The target is a DUF3081 domain-containing protein from Enterobacterales.

Target sequence: MAKNELLNQLISMNLPNGSYSIDCDKNESLCFMHDGFLWVVFYSERGQKTEPEYFSNEEDACDAFFLRLKKMLNIK

Starting nanobody binder, numbered sequentially along its chain: EVQLVESGGGVVQPGGSLRLSCAASGFTSRFYVDYWYRQAAGIERELIAAIFFDGDTKYVDSVKGRFTISRDNSENTMYLQMNSLRAEDTGLYYCARLNLERTGPTLYKLATESWGQGTLVTVSS

Here is the predicted structure of the unmutated complex.
Amino acid sequence: MAKNELLNQLISMNLPNGSYSIDCDKNESLCFMHDGFLWVVFYSERGQKTEPEYFSNEEDACDAFFLRLKKMLNIK
Amino acid sequence: EVQLVESGGGVVQPGGSLRLSCAASGFTSRFYVDYWYRQAAGIERELIAAIFFDGDTKYVDSVKGRFTISRDNSENTMYLQMNSLRAEDTGLYYCARLNLERTGPTLYKLATESWGQGTLVTVSS
């Protein structure tokens, strides 16, 4: 999905406060960032990136982020 | 496991040029990205340029046309040619290497991330 589609879906989904972060590394959340000319999806924990996944394509990163966030929050 | 050492920093007048080197040693995966970052006093470290394992290069707008990143694979060394230097280019310049393992068509897993200690560039009259 495009990044704008992802943002719209996240806004519509009454999610737990602080469960995710877009374009910012936020502790105790699943993060999506454009960094080093790559897109990265990771969980931020104690100042560390947990299981970082790097993408050369933004739409694939958005899809992976959304899927991973739903799994983490146990949402269908 | 990858060690990076920067060199070539120094003092230069505005409009001048410098060439930074970043010598790498140790194991590197087939899929990697080399970066130059800089940090001026009182601000966060900023990305300035990248060169990918396939030779593709990318630059932030503030240095585009003035800086050129390159790599000599036979020497395992990357370079940053800096021309038309300005006072605002003053800072500590770091090289970094992001070693990746390809796990899908557009998906990579981080293997290692390595940083040099930095080399100081001062642009002053």

All structures and effects described here come from computational prediction, and none has been confirmed by experiment.

The first mutant changes leucine 107 to aspartate in the binder's CDR3 and is computed to be strongly unfavorable relative to the starting design. Leu107 rests against Glu53 and Phe55 on a strand of the target, whereas the mutant cannot be placed on the target reliably. Aspartate plausibly takes nonpolar cover away from the phenylalanine while bringing a negative charge close to the glutamate. The starting design remains the running best.

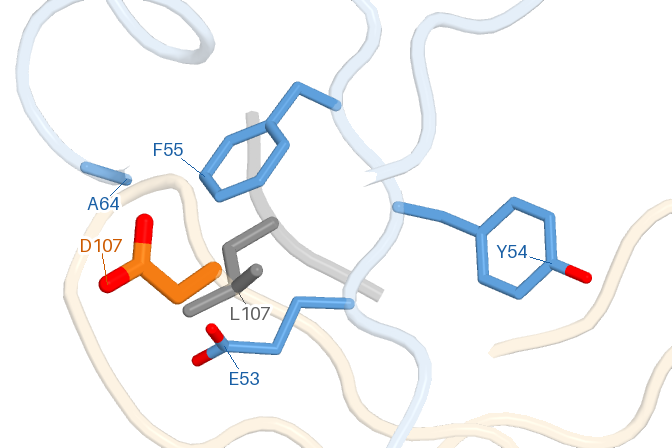
Leucine 107 to aspartate, with the old side chain in gray, the new one in orange and target Glu53, Tyr54, Phe55 and Ala64 in blue. Only one of the repeated predictions is pictured each time, with dashes for its possible hydrogen bonds; some don't hold up in repeat predictions, and the text doesn't count them.

Two CDR3 mutations, leucine 100 to isoleucine and leucine 110 to phenylalanine, are together computed to be strongly unfavorable. Both leucines lie against target Tyr54 in the running best, and the mutant's binding position is uncertain. The replacements are still hydrophobic, so the difficulty may be one of shape, either earlier branching at position 100 or a larger ring at 110. Neither is kept.

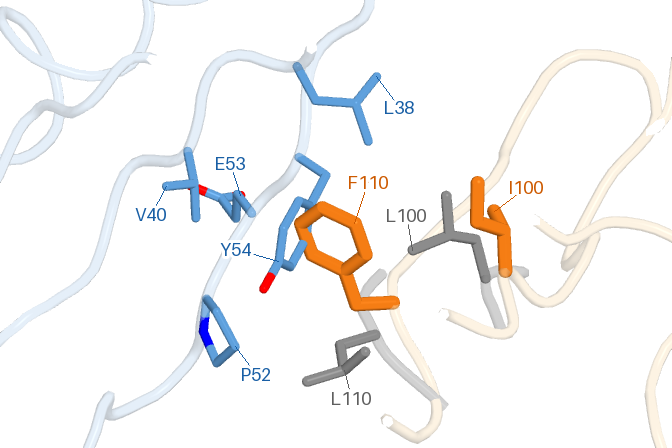
Leucine 100 to isoleucine and leucine 110 to phenylalanine, overlaid on the earlier pose near target Pro52, Glu53 and Tyr54.

Changing lysine 58 to arginine in CDR2 and tyrosine 108 to aspartate in CDR3 is computed to be unfavorable. Binder Lys58 contacts target Phe37, while the backbone of binder Tyr108 hydrogen bonds to that of target Tyr54. No dependable arrangement emerges for the mutant, which is set aside. Arginine preserves the charge, making the exchange of an aromatic ring for a short acid the more drastic change, although the two effects cannot be separated.

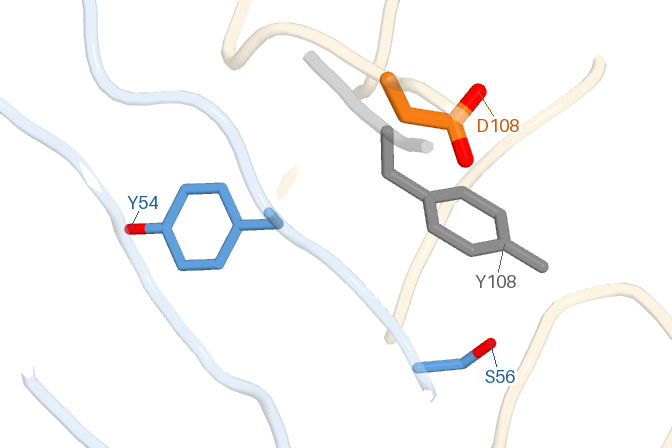
Tyrosine 108 to aspartate, shown with target Tyr54 and Ser56.

The CDR2 mutation of phenylalanine 52 to leucine is computed to be favorable and gives the new running best. Phe52 touches both Phe37 and Leu38 in a target loop, while the smaller leucine touches only Phe37. Nearby, binder Asp56 gains contact with target Phe37, and binder Lys58 with target Gly36. Binder Tyr35 and Leu47 both leave Gly36, and Tyr35 now hydrogen bonds to target Asp35 instead. The benefit may therefore come from letting the target loop settle differently against the binder.

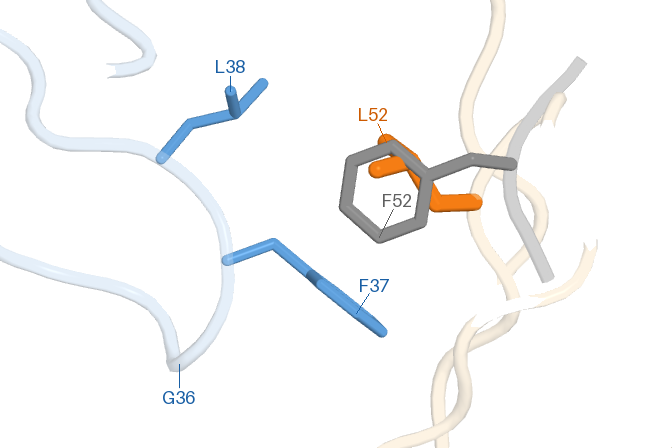
Phenylalanine 52 to leucine, beside target Gly36, Phe37 and Leu38.

On this background, lysine 58 to leucine is computed to be neutral and is not adopted. Either side chain lies against target Gly36 and Phe37. This suggests that the contact relies on the hydrocarbon portion of lysine, which leucine can replace, and has little need of the positive charge.

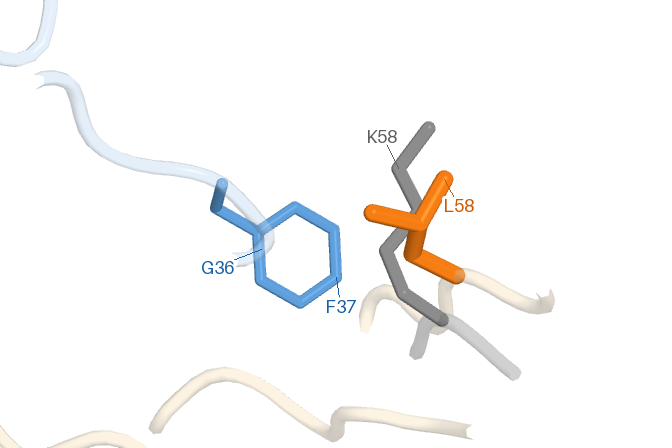
Lysine 58 to leucine, next to target Gly36 and Phe37.

A mutant combining aspartate 56 to threonine in CDR2 with lysine 109 to arginine in CDR3 is computed to be unfavorable. Thr56 maintains the contact with target Phe37. Lys109, however, forms a salt bridge with target Glu53, whereas Arg109 only grazes target Pro52. Binder Leu110 also gains contact with target Tyr54, and binder Lys58 loses target Gly36. The missing salt bridge is a likely cost, illustrating that conserving a charge need not conserve an ion pair. The running best is unchanged.

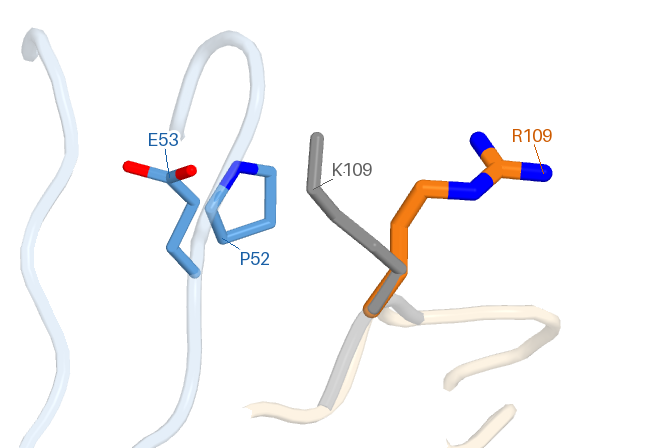
Lysine 109 to arginine, shown with target Pro52 and Glu53.

In CDR1, mutation of tyrosine 35 to aspartate is computed to be strongly unfavorable and is discarded. The binder's Tyr35 hydrogen bonds to the target's Asp35, and the mutant has no well-defined position on the target. A much shorter side chain probably cannot span the same gap, and its negative charge may be repelled by the target's carboxylate.

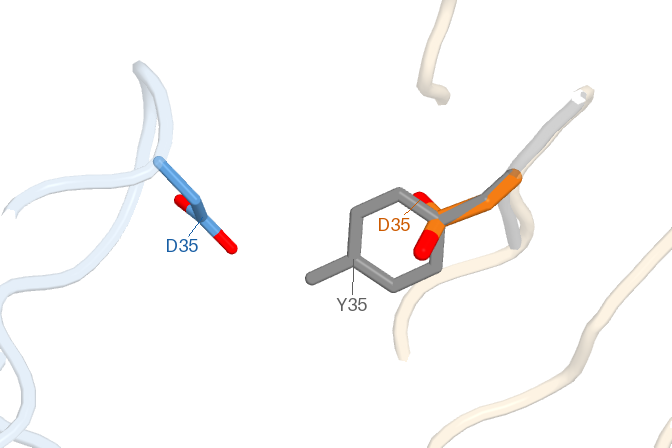
Binder tyrosine 35 to aspartate, overlaid on the earlier pose with target Asp35.

The adjacent CDR3 mutations threonine 106 to tyrosine and leucine 107 to tyrosine are computed to be highly unfavorable as a pair. In the running best, Thr106 makes a backbone hydrogen bond with target Ser56, rests against Asn57 and hydrogen bonds to Asp60 in a target helix. Leu107 covers target Glu53 and Phe55. The mutant's contacts cannot be read with confidence, but two large rings may crowd a site that suits smaller side chains. Both original residues stay.

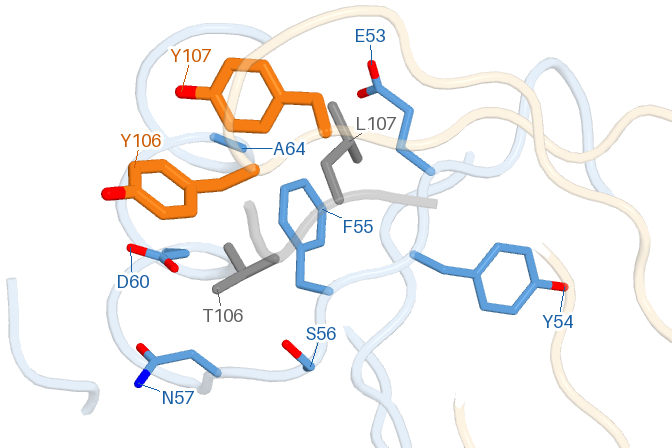
Threonine 106 to tyrosine and leucine 107 to tyrosine, with target residues including Glu53, Phe55, Ser56, Asn57 and Asp60.

Alanine 50 to arginine in CDR2, accompanied by leucine 98 to isoleucine in CDR3, is computed to be strongly unfavorable. Ala50 sits against target Phe37 and Leu98 against target Tyr54, so the mutations affect both parts of the binding site, and the resulting complex is uncertain. A long, charged side chain may fit poorly where a methyl group meets an aromatic ring, though altered branching at position 98 could also contribute. Neither is carried forward.

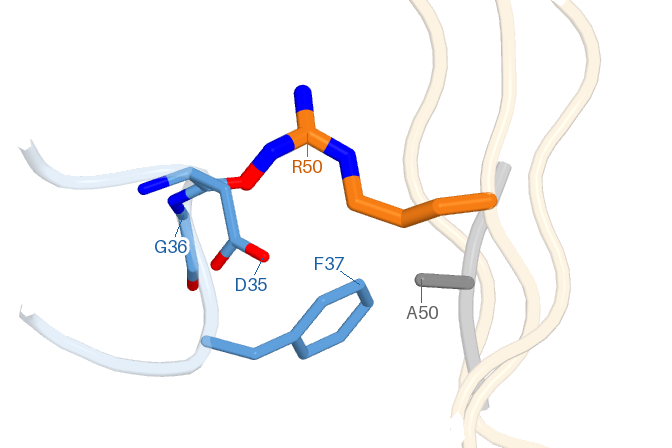
Alanine 50 to arginine, beside target Asp35, Gly36 and Phe37.

With leucine 107 to phenylalanine and leucine 110 to tyrosine, the next CDR3 mutant is computed to be unfavorable by a wide margin and is dropped. In the running best, Leu107 meets target Glu53 and Phe55, and Leu110 meets target Pro52. The prediction does not settle on a position for the mutant. Every mutant so far that puts an aromatic ring at either site fares poorly, which suggests limited room, although each carries a second mutation.

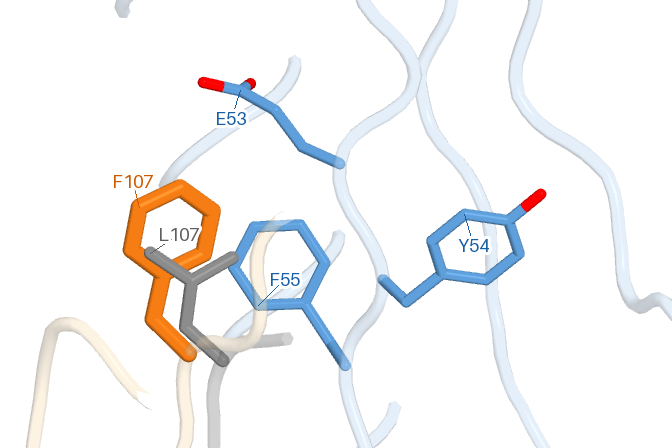
Leucine 107 to phenylalanine, shown with target Glu53, Tyr54 and Phe55.

Within CDR2, isoleucine 51 to valine together with aspartate 56 to proline is computed to be neutral, leaving the running best in place. Residue 51 only brushes target Phe37 in either form, and Pro56 lies against that ring as Asp56 does. The carboxylate at position 56 thus appears dispensable. This is consistent with Lys109 accounting for the earlier loss, without excluding a cost specific to Thr56.

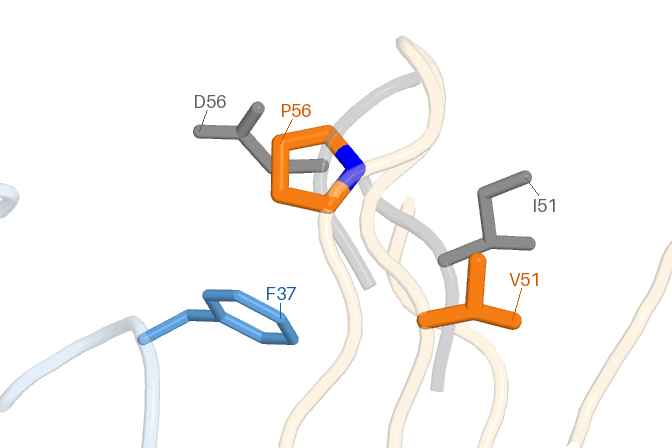
Isoleucine 51 to valine and aspartate 56 to proline, around target Phe37.

The single CDR3 mutation of tyrosine 108 to isoleucine is computed to be strongly unfavorable. Tyr108 both leans on target Tyr54 and pairs with its backbone, whereas Ile108 makes no lasting contact. The binder shifts: its framework Leu47 gains target Phe37, its Leu52 and Asp56 lose that ring, and its Lys58 loses target Gly36. Isoleucine has the same backbone groups, so the tyrosine side chain probably helps hold them in register with the target strand. Tyr108 is retained.

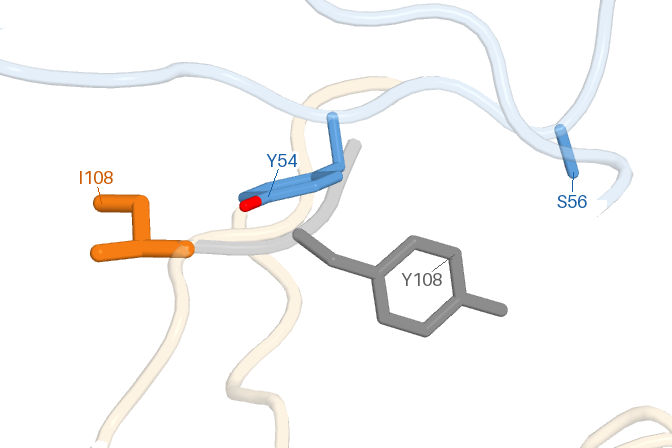
Tyrosine 108 to isoleucine, next to target Tyr54 and Ser56.

Combining phenylalanine 53 to tryptophan with lysine 58 to leucine in CDR2 is computed to be favorable, and both enter the running best. Phe53 has no persistent contact with the target, but the larger tryptophan reaches target Leu38. Leu58 preserves the contacts with target Gly36 and Phe37, while binder Val33 gains contact with Phe37 and binder Asp56 loses it. Because the mutation at position 58 is neutral alone, the gain most likely reflects the added hydrophobic contact of Trp53, perhaps aided by Leu58.

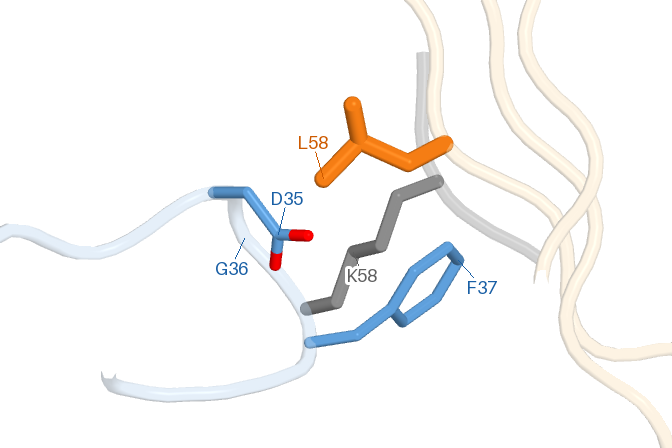
Lysine 58 to leucine, shown with target Asp35, Gly36 and Phe37.

The CDR1 mutations tyrosine 32 to lysine and valine 33 to isoleucine are jointly computed to be favorable, and this mutant becomes the running best. Residue 32 does not consistently engage the target in either form. Ile33 lies against target Phe37, as valine does, and the hydrogen bond from binder Tyr35 to target Asp35 disappears. Isoleucine's extra carbon may fill the space beside the ring more fully, but the contacts do not clearly explain the gain or assign it to either mutation.

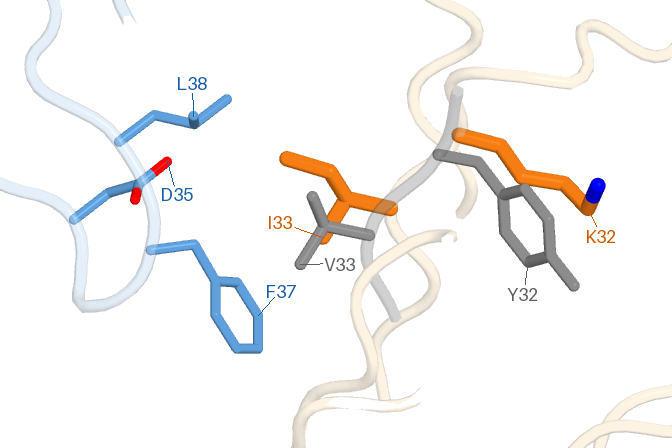
Tyrosine 32 to lysine and valine 33 to isoleucine, with target Asp35, Phe37 and Leu38.

Mutating alanine 50 to phenylalanine and isoleucine 51 to leucine in CDR2 is computed to be strongly unfavorable. Where Ala50 touches only target Phe37, Phe50 also reaches target Asp35 and Gly36. Meanwhile, binder Ile33 loses its contact with Phe37, and residue 51 loses its marginal one. The new ring may push the target loop away from its other partners, so broader contact at one position need not improve the interface. The running best stands.

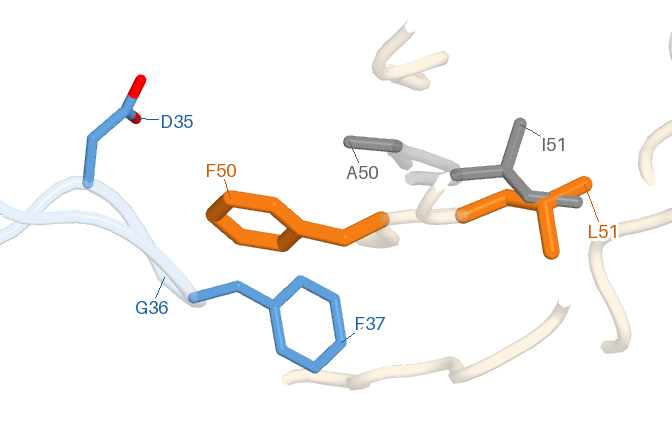
Alanine 50 to phenylalanine and isoleucine 51 to leucine, beside target Asp35, Gly36 and Phe37.

Proline 105 to alanine, paired with tyrosine 108 to aspartate in CDR3, is computed to be highly unfavorable and is not kept. Pro105 only skims target Ser56, while Tyr108 lies against target Tyr54 and bonds to its backbone. The mutant's placement is unreliable. Losing the tyrosine is a plausible cause, in line with the other mutants at position 108, and removing proline may additionally loosen the loop.

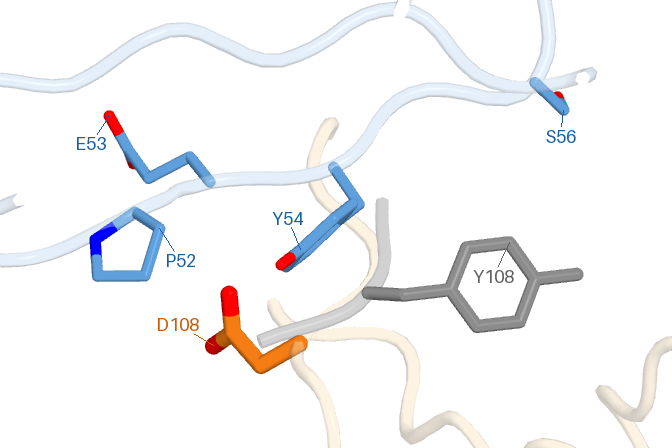
Tyrosine 108 to aspartate, with target Pro52, Glu53, Tyr54 and Ser56.

The best design overall carries tyrosine 32 to lysine, valine 33 to isoleucine, phenylalanine 52 to leucine, phenylalanine 53 to tryptophan and lysine 58 to leucine. It is computed to be far more favorable than the starting design, and its interface is predicted with confidence.

Final sequence: EVQLVESGGGVVQPGGSLRLSCAASGFTSRFKIDYWYRQAAGIERELIAAILWDGDTLYVDSVKGRFTISRDNSENTMYLQMNSLRAEDTGLYYCARLNLERTGPTLYKLATESWGQGTLVTVSS

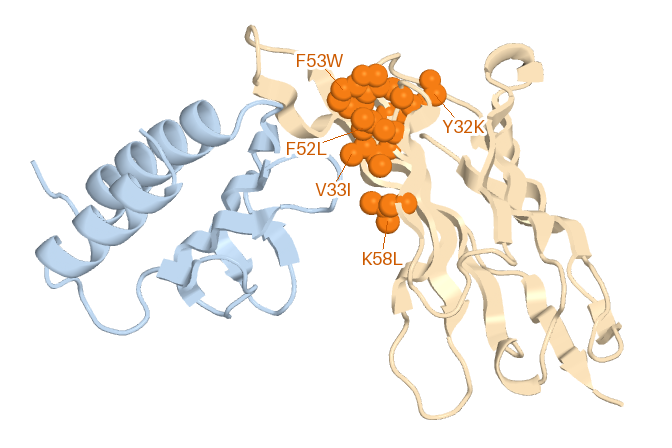
The final complex, with the target in pale blue, the binder in pale orange and the side chains that differ from the start as orange spheres.

The predictions favor a binder that engages two parts of this target. Around the target's Gly36, Phe37 and Leu38, they favor a nonpolar surface in which binder Ile33, Ala50, Leu52 and Leu58 surround the phenylalanine and Trp53 reaches the leucine. Position 50 appears best kept small, and leucine is preferred to phenylalanine at 52. Position 56 tolerates aspartate or proline, and 58 lysine or leucine.

Along the target's Pro52 to Asp60, the predictions favor preserving CDR3. Binder Thr106 supplies a small hydrogen-bonding residue, Tyr108 combines an aromatic ring with backbone pairing, and Leu98, Leu100, Leu107 and Leu110 provide aliphatic cover. Lysine appears the safer choice at 109. The computed results argue against aspartate at binder positions 35 and 107 and against replacing Tyr108. Less directly, since the evidence comes from double mutants, they also discourage bulky side chains at 50 and aromatic rings at 106, 107 and 110.